Interviewer: The target is a prevent-host-death family protein from Actinomycetes: MITEEHVRDLLRPRDDEPVLVVVSGRARVIPASDLDTGDFRGALEVASAKDLERRIGTGSPSDQDITTLAGVLNTTVAELGA

The starting nanobody, numbered sequentially along its chain, is: EVQLVESGGGLVQPGGSLRLSCAASGFSLGWNDMIHWVRRAPGKGEELVARIILLNEMTYYADSVKGRFTISADISKNTAYLQMNSLRVEDTAVYYCARSSAGTGSFDPHPDDTHWGQGTLVTVSS

The predicted pose of the binder on its target:
């Protein structure tokens, strides 16, 4: 389950190009460099911060946008079969 | 004033192709929207054909159309599309587009909160 906290962590200013993944039924925000390593082997990539900011047109989404994004990303996880 | 307008239907032979368009008017398609294509054949209920989540262009297709139909959207043109290839007689139906919120986690096009177009007829016949 993707929470508003996951979305806030994904979209806050960071230098590590974070991605949101699902691994072992849990959502995690990790640096892109951690994909396919260790505990994240086989993780399902749901979204990257870079792509989300480009698609929503802002790096500073409102609180309501954060709530809506969490809902949309949970819908996306359901479609991916995670 | 909010409208979805389908176009591109018509008569086509088996094996042919058509591209349907669904243009939004009176509102802007946004990243939080889902677009659905639903068809109704004569004497049959509604069948969800394809769906796209606009945030990430994640798609769903009914098994009956997988590999033949492609849903897409162009937010800058406020329009969604259904490319239909390798058409069969059983694809004959009225095709509707519908818009709903993607934030609910539901795939069901709920009629009260879902805006529907008026439909475009596709006839596949020799």
């Amino acid at each position: 389950m993707i929470t508003e906290e996951h979305v806030r962590d994904l979209l806050r200013p960071r230098d590590d190009e974070p991605v949101l993944v699902v691994v072992s039924g849990r959502a995690r925000v990790i640096p892109a460099s951690d994909l396919d390593t260790g505990d994240f082997r086989g993780a399902l990539e749901v979204a990257s911060a870079k792509d989300l900011e480009r698609r929503i047109g802002t790096g500073s989404p409102s609180d309501q946008d954060i709530t809506t994004l969490a809902g949309v990303l949970n819908t996306t996880v359901a479609e991916l079969g995670a | 004033e909010v409208q979805l307008v389908e176009s591109g239907g018509g008569l086509v032979q088996p094996g042919g192709s058509l591209r349907l368009s669904c243009a939004a008017s009176g509102f802007s398609l946004g990243w939080n929207d889902m677009i659905h294509w639903v068809r109704r054949a004569p004497g049959k209920g509604e069948e969800l054909v394809a769906r796209i989540i606009l945030l990430n262009e994640m798609t769903y297709y009914a098994d009956s159309v997988k590999g033949r139909f492609t849903i897409s959207a162009d937010i800058s043109k406020n329009t969604a599309y259904l490319q239909m290839n390798s058409l069969r007689v059983e694809d004959t139906a009225v095709y509707y587009c519908a818009r709903s919120s993607a934030g609910t986690g539901s795939f069901d096009p709920h009629p009260d909160d879902t805006h529907w177009g008026q439909g475009t007829l596709v006839t596949v016949s020799s």

Designer: All structures and binding effects here are computed predictions, not measurements.

Interviewer: In the binder's CDR3, Ala102 rests against target Val72 and hydrogen-bonds through its backbone to target Thr75. What does Ala102Val do?

Designer: Predicted affinity falls, so the starting design remains the parent sequence. The variant has no reliably modelled binding position, but branched valine may be too bulky so near the target helix.

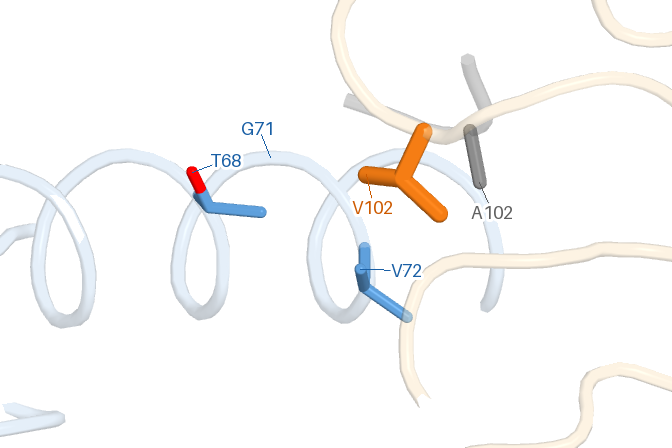
Ala102Val, with the old side chain in gray, the new one in orange, and target Thr68, Gly71 and Val72 in blue. Throughout, dashed lines are the polar contacts of just the one model drawn; the text goes by what most predictions agree on, which may be fewer bonds.

Interviewer: Glu57 in CDR2 only grazes target Arg55. What about Glu57Gly?

Designer: That is a predicted loss, and the binder's placement becomes uncertain. Glycine may loosen the loop or remove a useful attraction to the arginine. Glutamate stays.

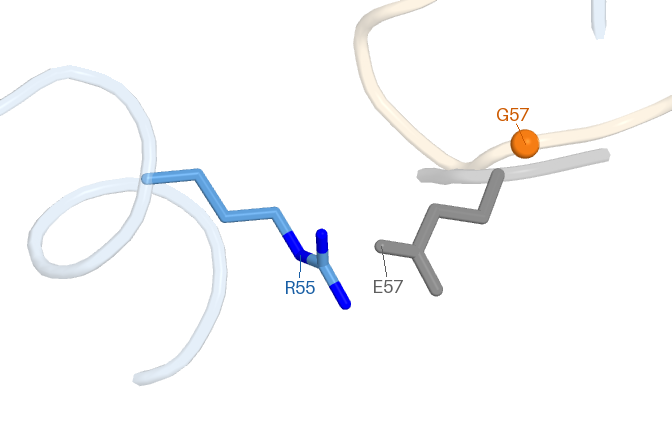
Glu57Gly, shown with target Arg55.

Interviewer: Ile53, also in CDR2, lies against target Thr75 and Thr76. How does Ile53Thr fare?

Designer: The modelled interface deteriorates, so isoleucine is kept. No dependable complex emerges, though a smaller, more polar side chain would plausibly cover those threonines less well.

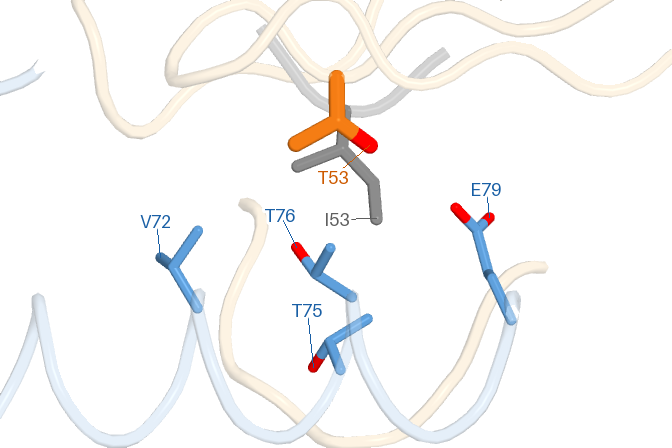
Ile53Thr, with target Val72, Thr75, Thr76 and Glu79.

Interviewer: The backbone of Gly105 in CDR3 hydrogen-bonds to target Thr75. What happens with Gly105Leu?

Designer: Predicted affinity falls, and the swap is dropped. How this variant would sit is unclear; the loop may need glycine's small size or backbone freedom.

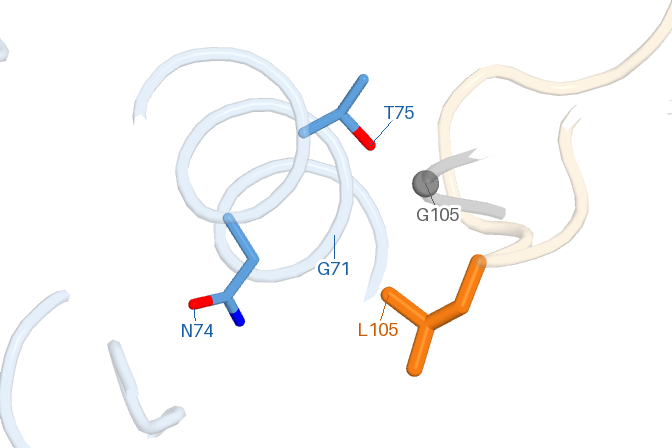
Gly105Leu, with target Gly71, Asn74 and Thr75.

Interviewer: In the same loop, Gly103 skims target Thr68, Gly71 and Val72. What does Gly103Ala bring?

Designer: A large predicted gain, making this variant the parent sequence. Alanine settles against target Thr68 and Gly71. Its methyl group probably fills a shallow space on the helix, and it may also steady the loop.

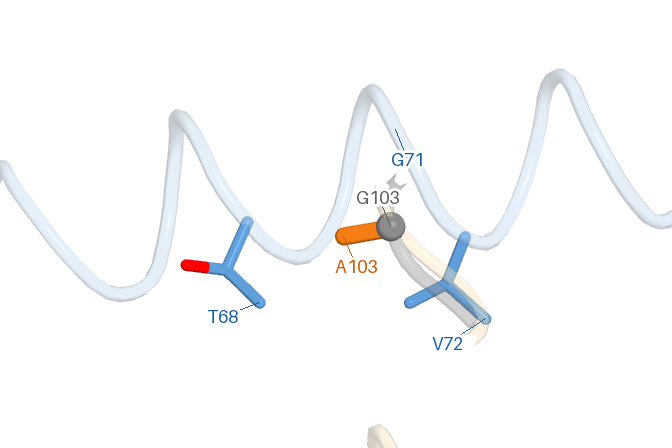
Gly103Ala, with target Thr68, Gly71 and Val72.

Interviewer: Phe107 in CDR3 leans on target Thr75, Ala78 and Glu79. And Phe107Thr?

Designer: The modelled interface improves, and the swap joins the parent sequence. Threonine still meets target Ala78 and Glu79. Meanwhile, binder Gly105 gains a backbone-to-backbone hydrogen bond with target Gly71, and binder Ser106 a backbone hydrogen bond to target Thr75. Removing the bulky ring may let the loop lie closer.

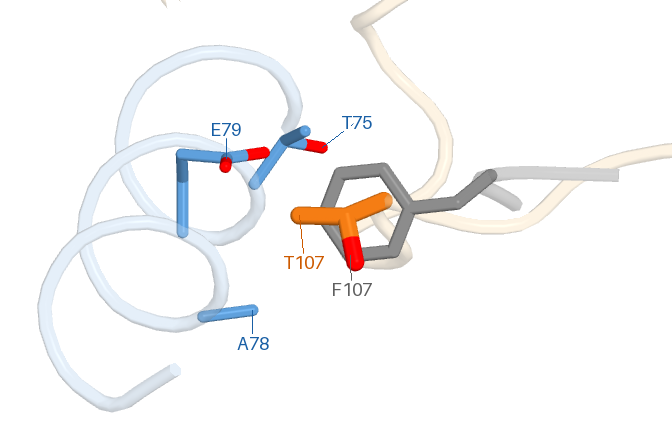
Phe107Thr, with target Thr75, Ala78 and Glu79.

Interviewer: Thr104 in CDR3 has only glancing contact with target Gly71 and Thr75. What comes of Thr104Tyr?

Designer: Predicted affinity is about the same, so threonine stays. Tyrosine merely brushes target Thr75, suggesting that its ring finds little to pack against.

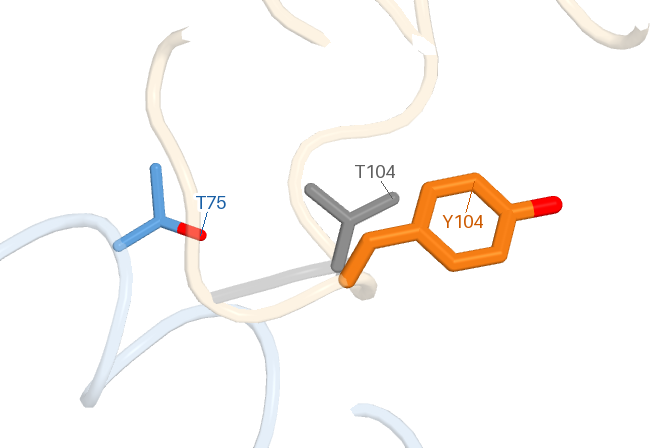
Thr104Tyr, shown with target Thr75.

Interviewer: Binder Thr107 now sits against target Ala78 and Glu79. How does Thr107Asp compare?

Designer: It gives a predicted loss and is set aside. Aspartate puts a negative charge near target Glu79, which probably repels it. The bonds from binder Gly105 to target Gly71 and binder Ser106 to target Thr75 disappear, as does binder Met58's contact with that glutamate.

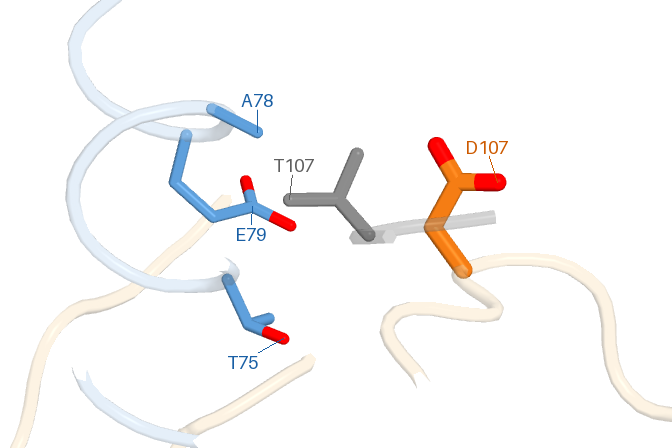
Thr107Asp, with target Thr75, Ala78 and Glu79.

Interviewer: Arg51 in CDR2 forms a salt bridge with target Glu79. What does Arg51Leu do?

Designer: Predicted affinity falls sharply, so arginine remains. Leucine makes no consistent target contact, and the hydrogen bonds from binder Asn56 to target Thr76 and binder Gly105 to target Gly71 are lost. The charge pair seems to anchor the surrounding interface, a job that short, uncharged leucine cannot do.

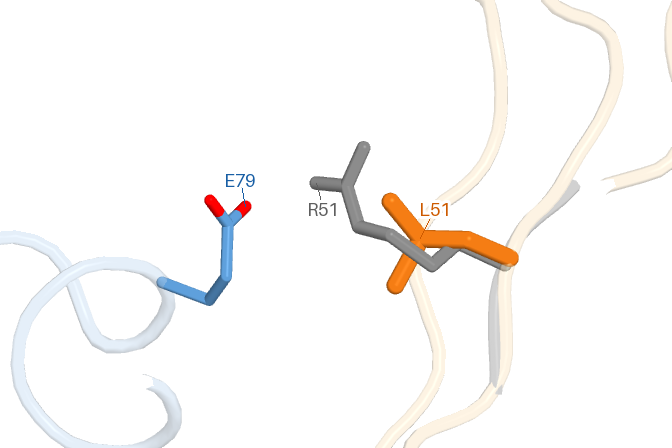
Arg51Leu, shown with target Glu79.

Interviewer: Binder Gly105 now bonds through its backbone to target Gly71 and Thr75. What does Gly105Leu do in this parent sequence?

Designer: The modelled interface deteriorates, and glycine is retained. Leucine reaches target Asn74 but loses glycine's bonds. Binder Thr104 gains a backbone bond to target Thr75 while binder Ser106 loses its own, and binder Met58 leaves target Glu79. The loop apparently rearranges at a cost the new contacts don't repay.

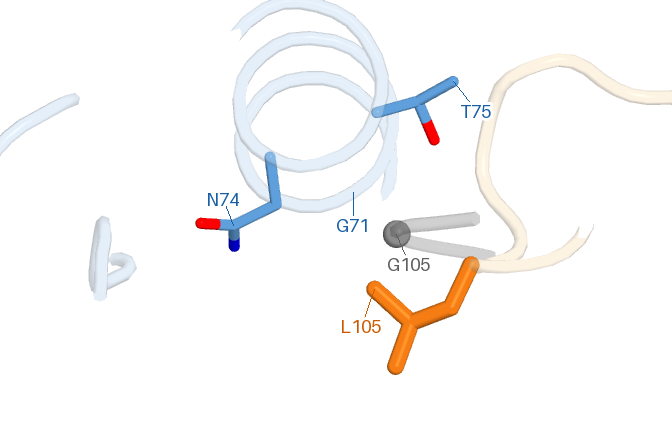
Gly105Leu, drawn with target Gly71, Asn74 and Thr75.

Interviewer: In CDR1, Asn32 packs against target Thr68. What about Asn32Val?

Designer: A predicted loss, leaving the parent sequence unchanged. Valine meets the same threonine, so the contacts don't explain the difference.

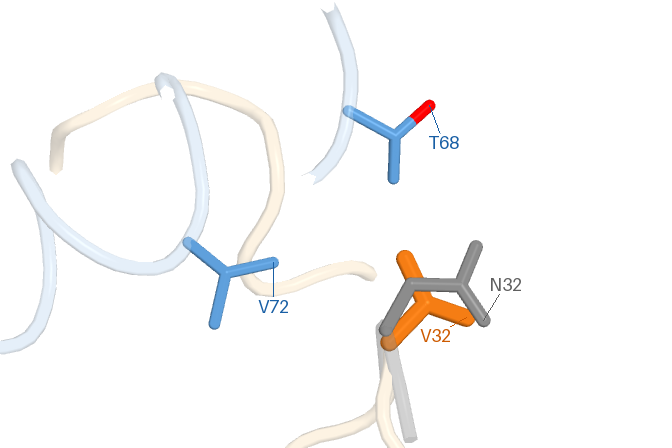
Asn32Val, with target Thr68 and Val72.

Interviewer: Met34, also in CDR1, just reaches target Thr75. How does Met34Ile fare?

Designer: Predicted affinity falls, and methionine stays. Isoleucine makes the same faint contact, which offers no explanation. Its branched shape might fit less well within the nanobody itself.

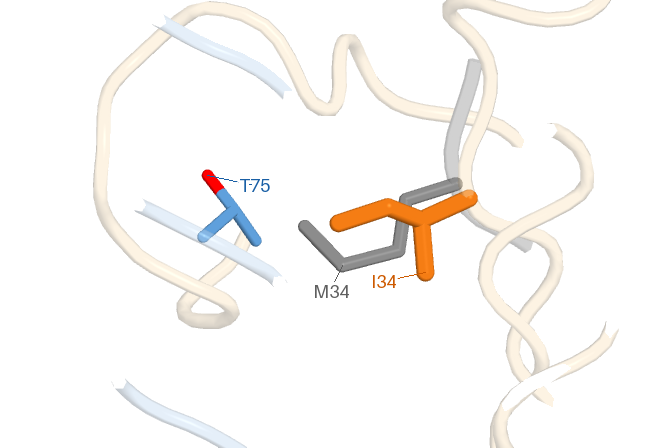
Met34Ile, shown with target Thr75.

Interviewer: Back at binder Gly105, with its backbone bonds to target Gly71 and Thr75, what does Gly105Ala give?

Designer: A predicted loss, so it isn't carried forward. Alanine keeps the bond to target Thr75 but not to Gly71, and binder Ser106 loses its bond to target Thr75. Since both alanine and leucine are disfavored, this loop shape probably depends on having no side chain here.

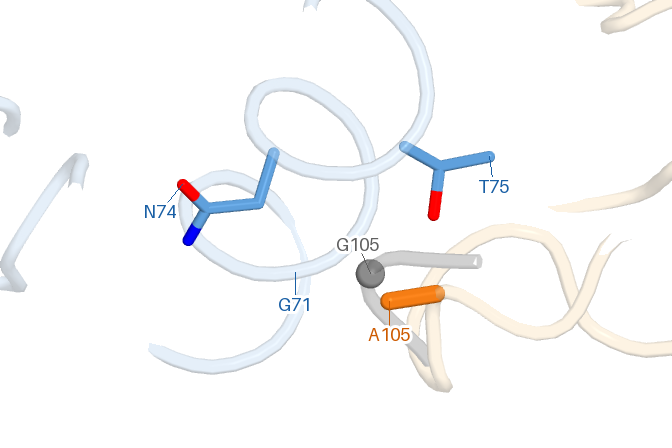
Gly105Ala, with target Gly71, Asn74 and Thr75.

Interviewer: Met58 in CDR2 lies across target Thr76, Glu79 and Leu80. What happens with Met58Val?

Designer: Predicted affinity rises, and this variant becomes the parent sequence. Valine touches the same residues, so the contacts alone don't say why. A compact, less flexible side chain may cover the patch while giving up less freedom on binding.

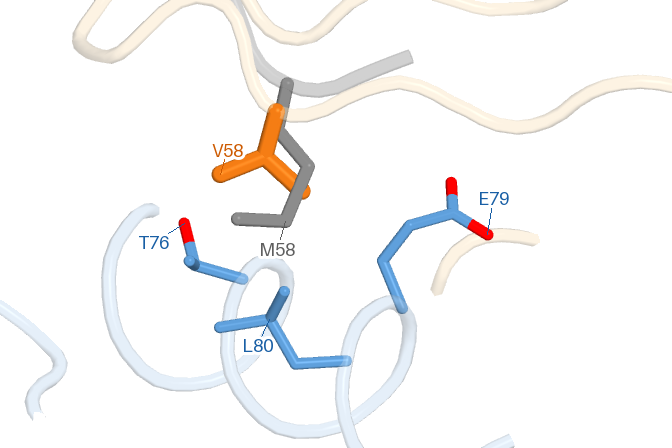
Met58Val, with target Thr76, Glu79 and Leu80.

Interviewer: Binder Ala102 still rests on target Val72, its backbone bonded to target Thr75. And Ala102Asn?

Designer: The modelled interface deteriorates greatly, so alanine stays. Asparagine preserves those contacts and adds a backbone-to-backbone bond with target Val72, but binder Asn32 loses its packing against target Thr68, and binder Val58 against target Thr76. As with valine at this position, extra bulk may disturb how the binder seats.

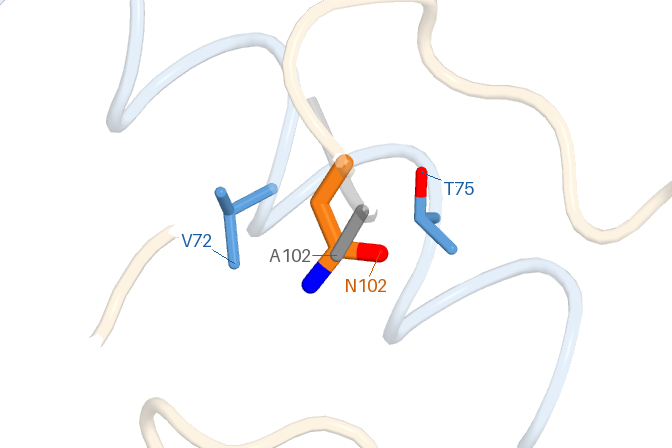
Ala102Asn, with target Val72 and Thr75.

Interviewer: Binder Thr104 still grazes target Gly71 and Thr75. What does Thr104Gln do?

Designer: Predicted affinity holds roughly level, and the parent sequence stands. Glutamine hardly meets target Thr75. Together with tyrosine, it suggests that this side chain contributes little to the interface.

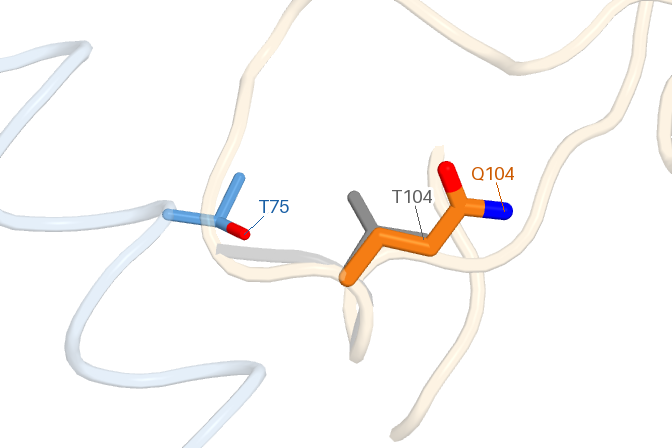
Thr104Gln, shown with target Thr75.

Interviewer: Which variant ranks best overall?

Designer: The one combining Gly103Ala, Phe107Thr and Met58Val, with a large predicted gain over the start and a confidently modelled interface. Its sequence is: EVQLVESGGGLVQPGGSLRLSCAASGFSLGWNDMIHWVRRAPGKGEELVARIILLNEVTYYADSVKGRFTISADISKNTAYLQMNSLRVEDTAVYYCARSSAATGSTDPHPDDTHWGQGTLVTVSS

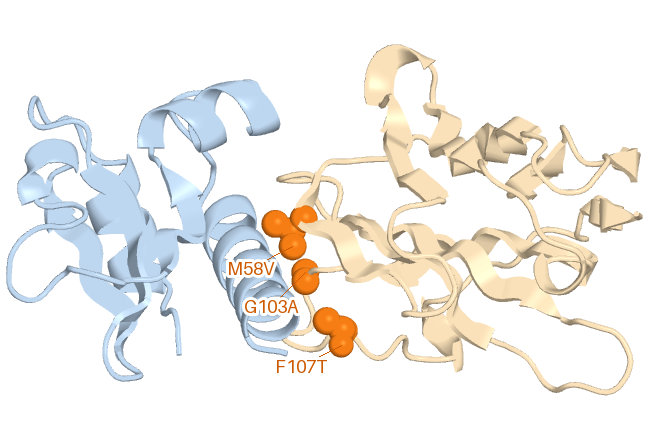
The whole final complex, with the target in pale blue, the binder in pale orange, and side chains that differ from the start as orange spheres.

Interviewer: What does this target want from a binder?

Designer: The predictions favor a close fit along its helical surface from Thr68 to Leu80, with a positive partner for its Glu79. Binder Arg51 supplies that charge. Nearby, they favor branched hydrophobic side chains: binder Ile53 over target Thr75 and Thr76, and binder Val58 over target Thr76, Glu79 and Leu80.

In CDR3, they favor small residues that appear to let the backbone bond to the helix: alanine at 102 and 103, glycine at 105 and threonine at 107. Position 104 tolerates tyrosine or glutamine without predicted benefit.

Binder Asn32, Met34 and Glu57 are each preferred to the one alternative tried, and Glu57 forms a salt bridge with target Arg55 in the final model. Binder Trp31 and Leu55 cover a hydrophobic patch around target Leu69 and Val72, binder Asn56 bonds to target Thr76, and binder Tyr60 lies against target Glu79, though no swap tests these positions.

The predictions argue against losing the arginine at binder position 51, placing a negative charge at 107, or enlarging 102 or 105, even when the larger residue adds a contact of its own.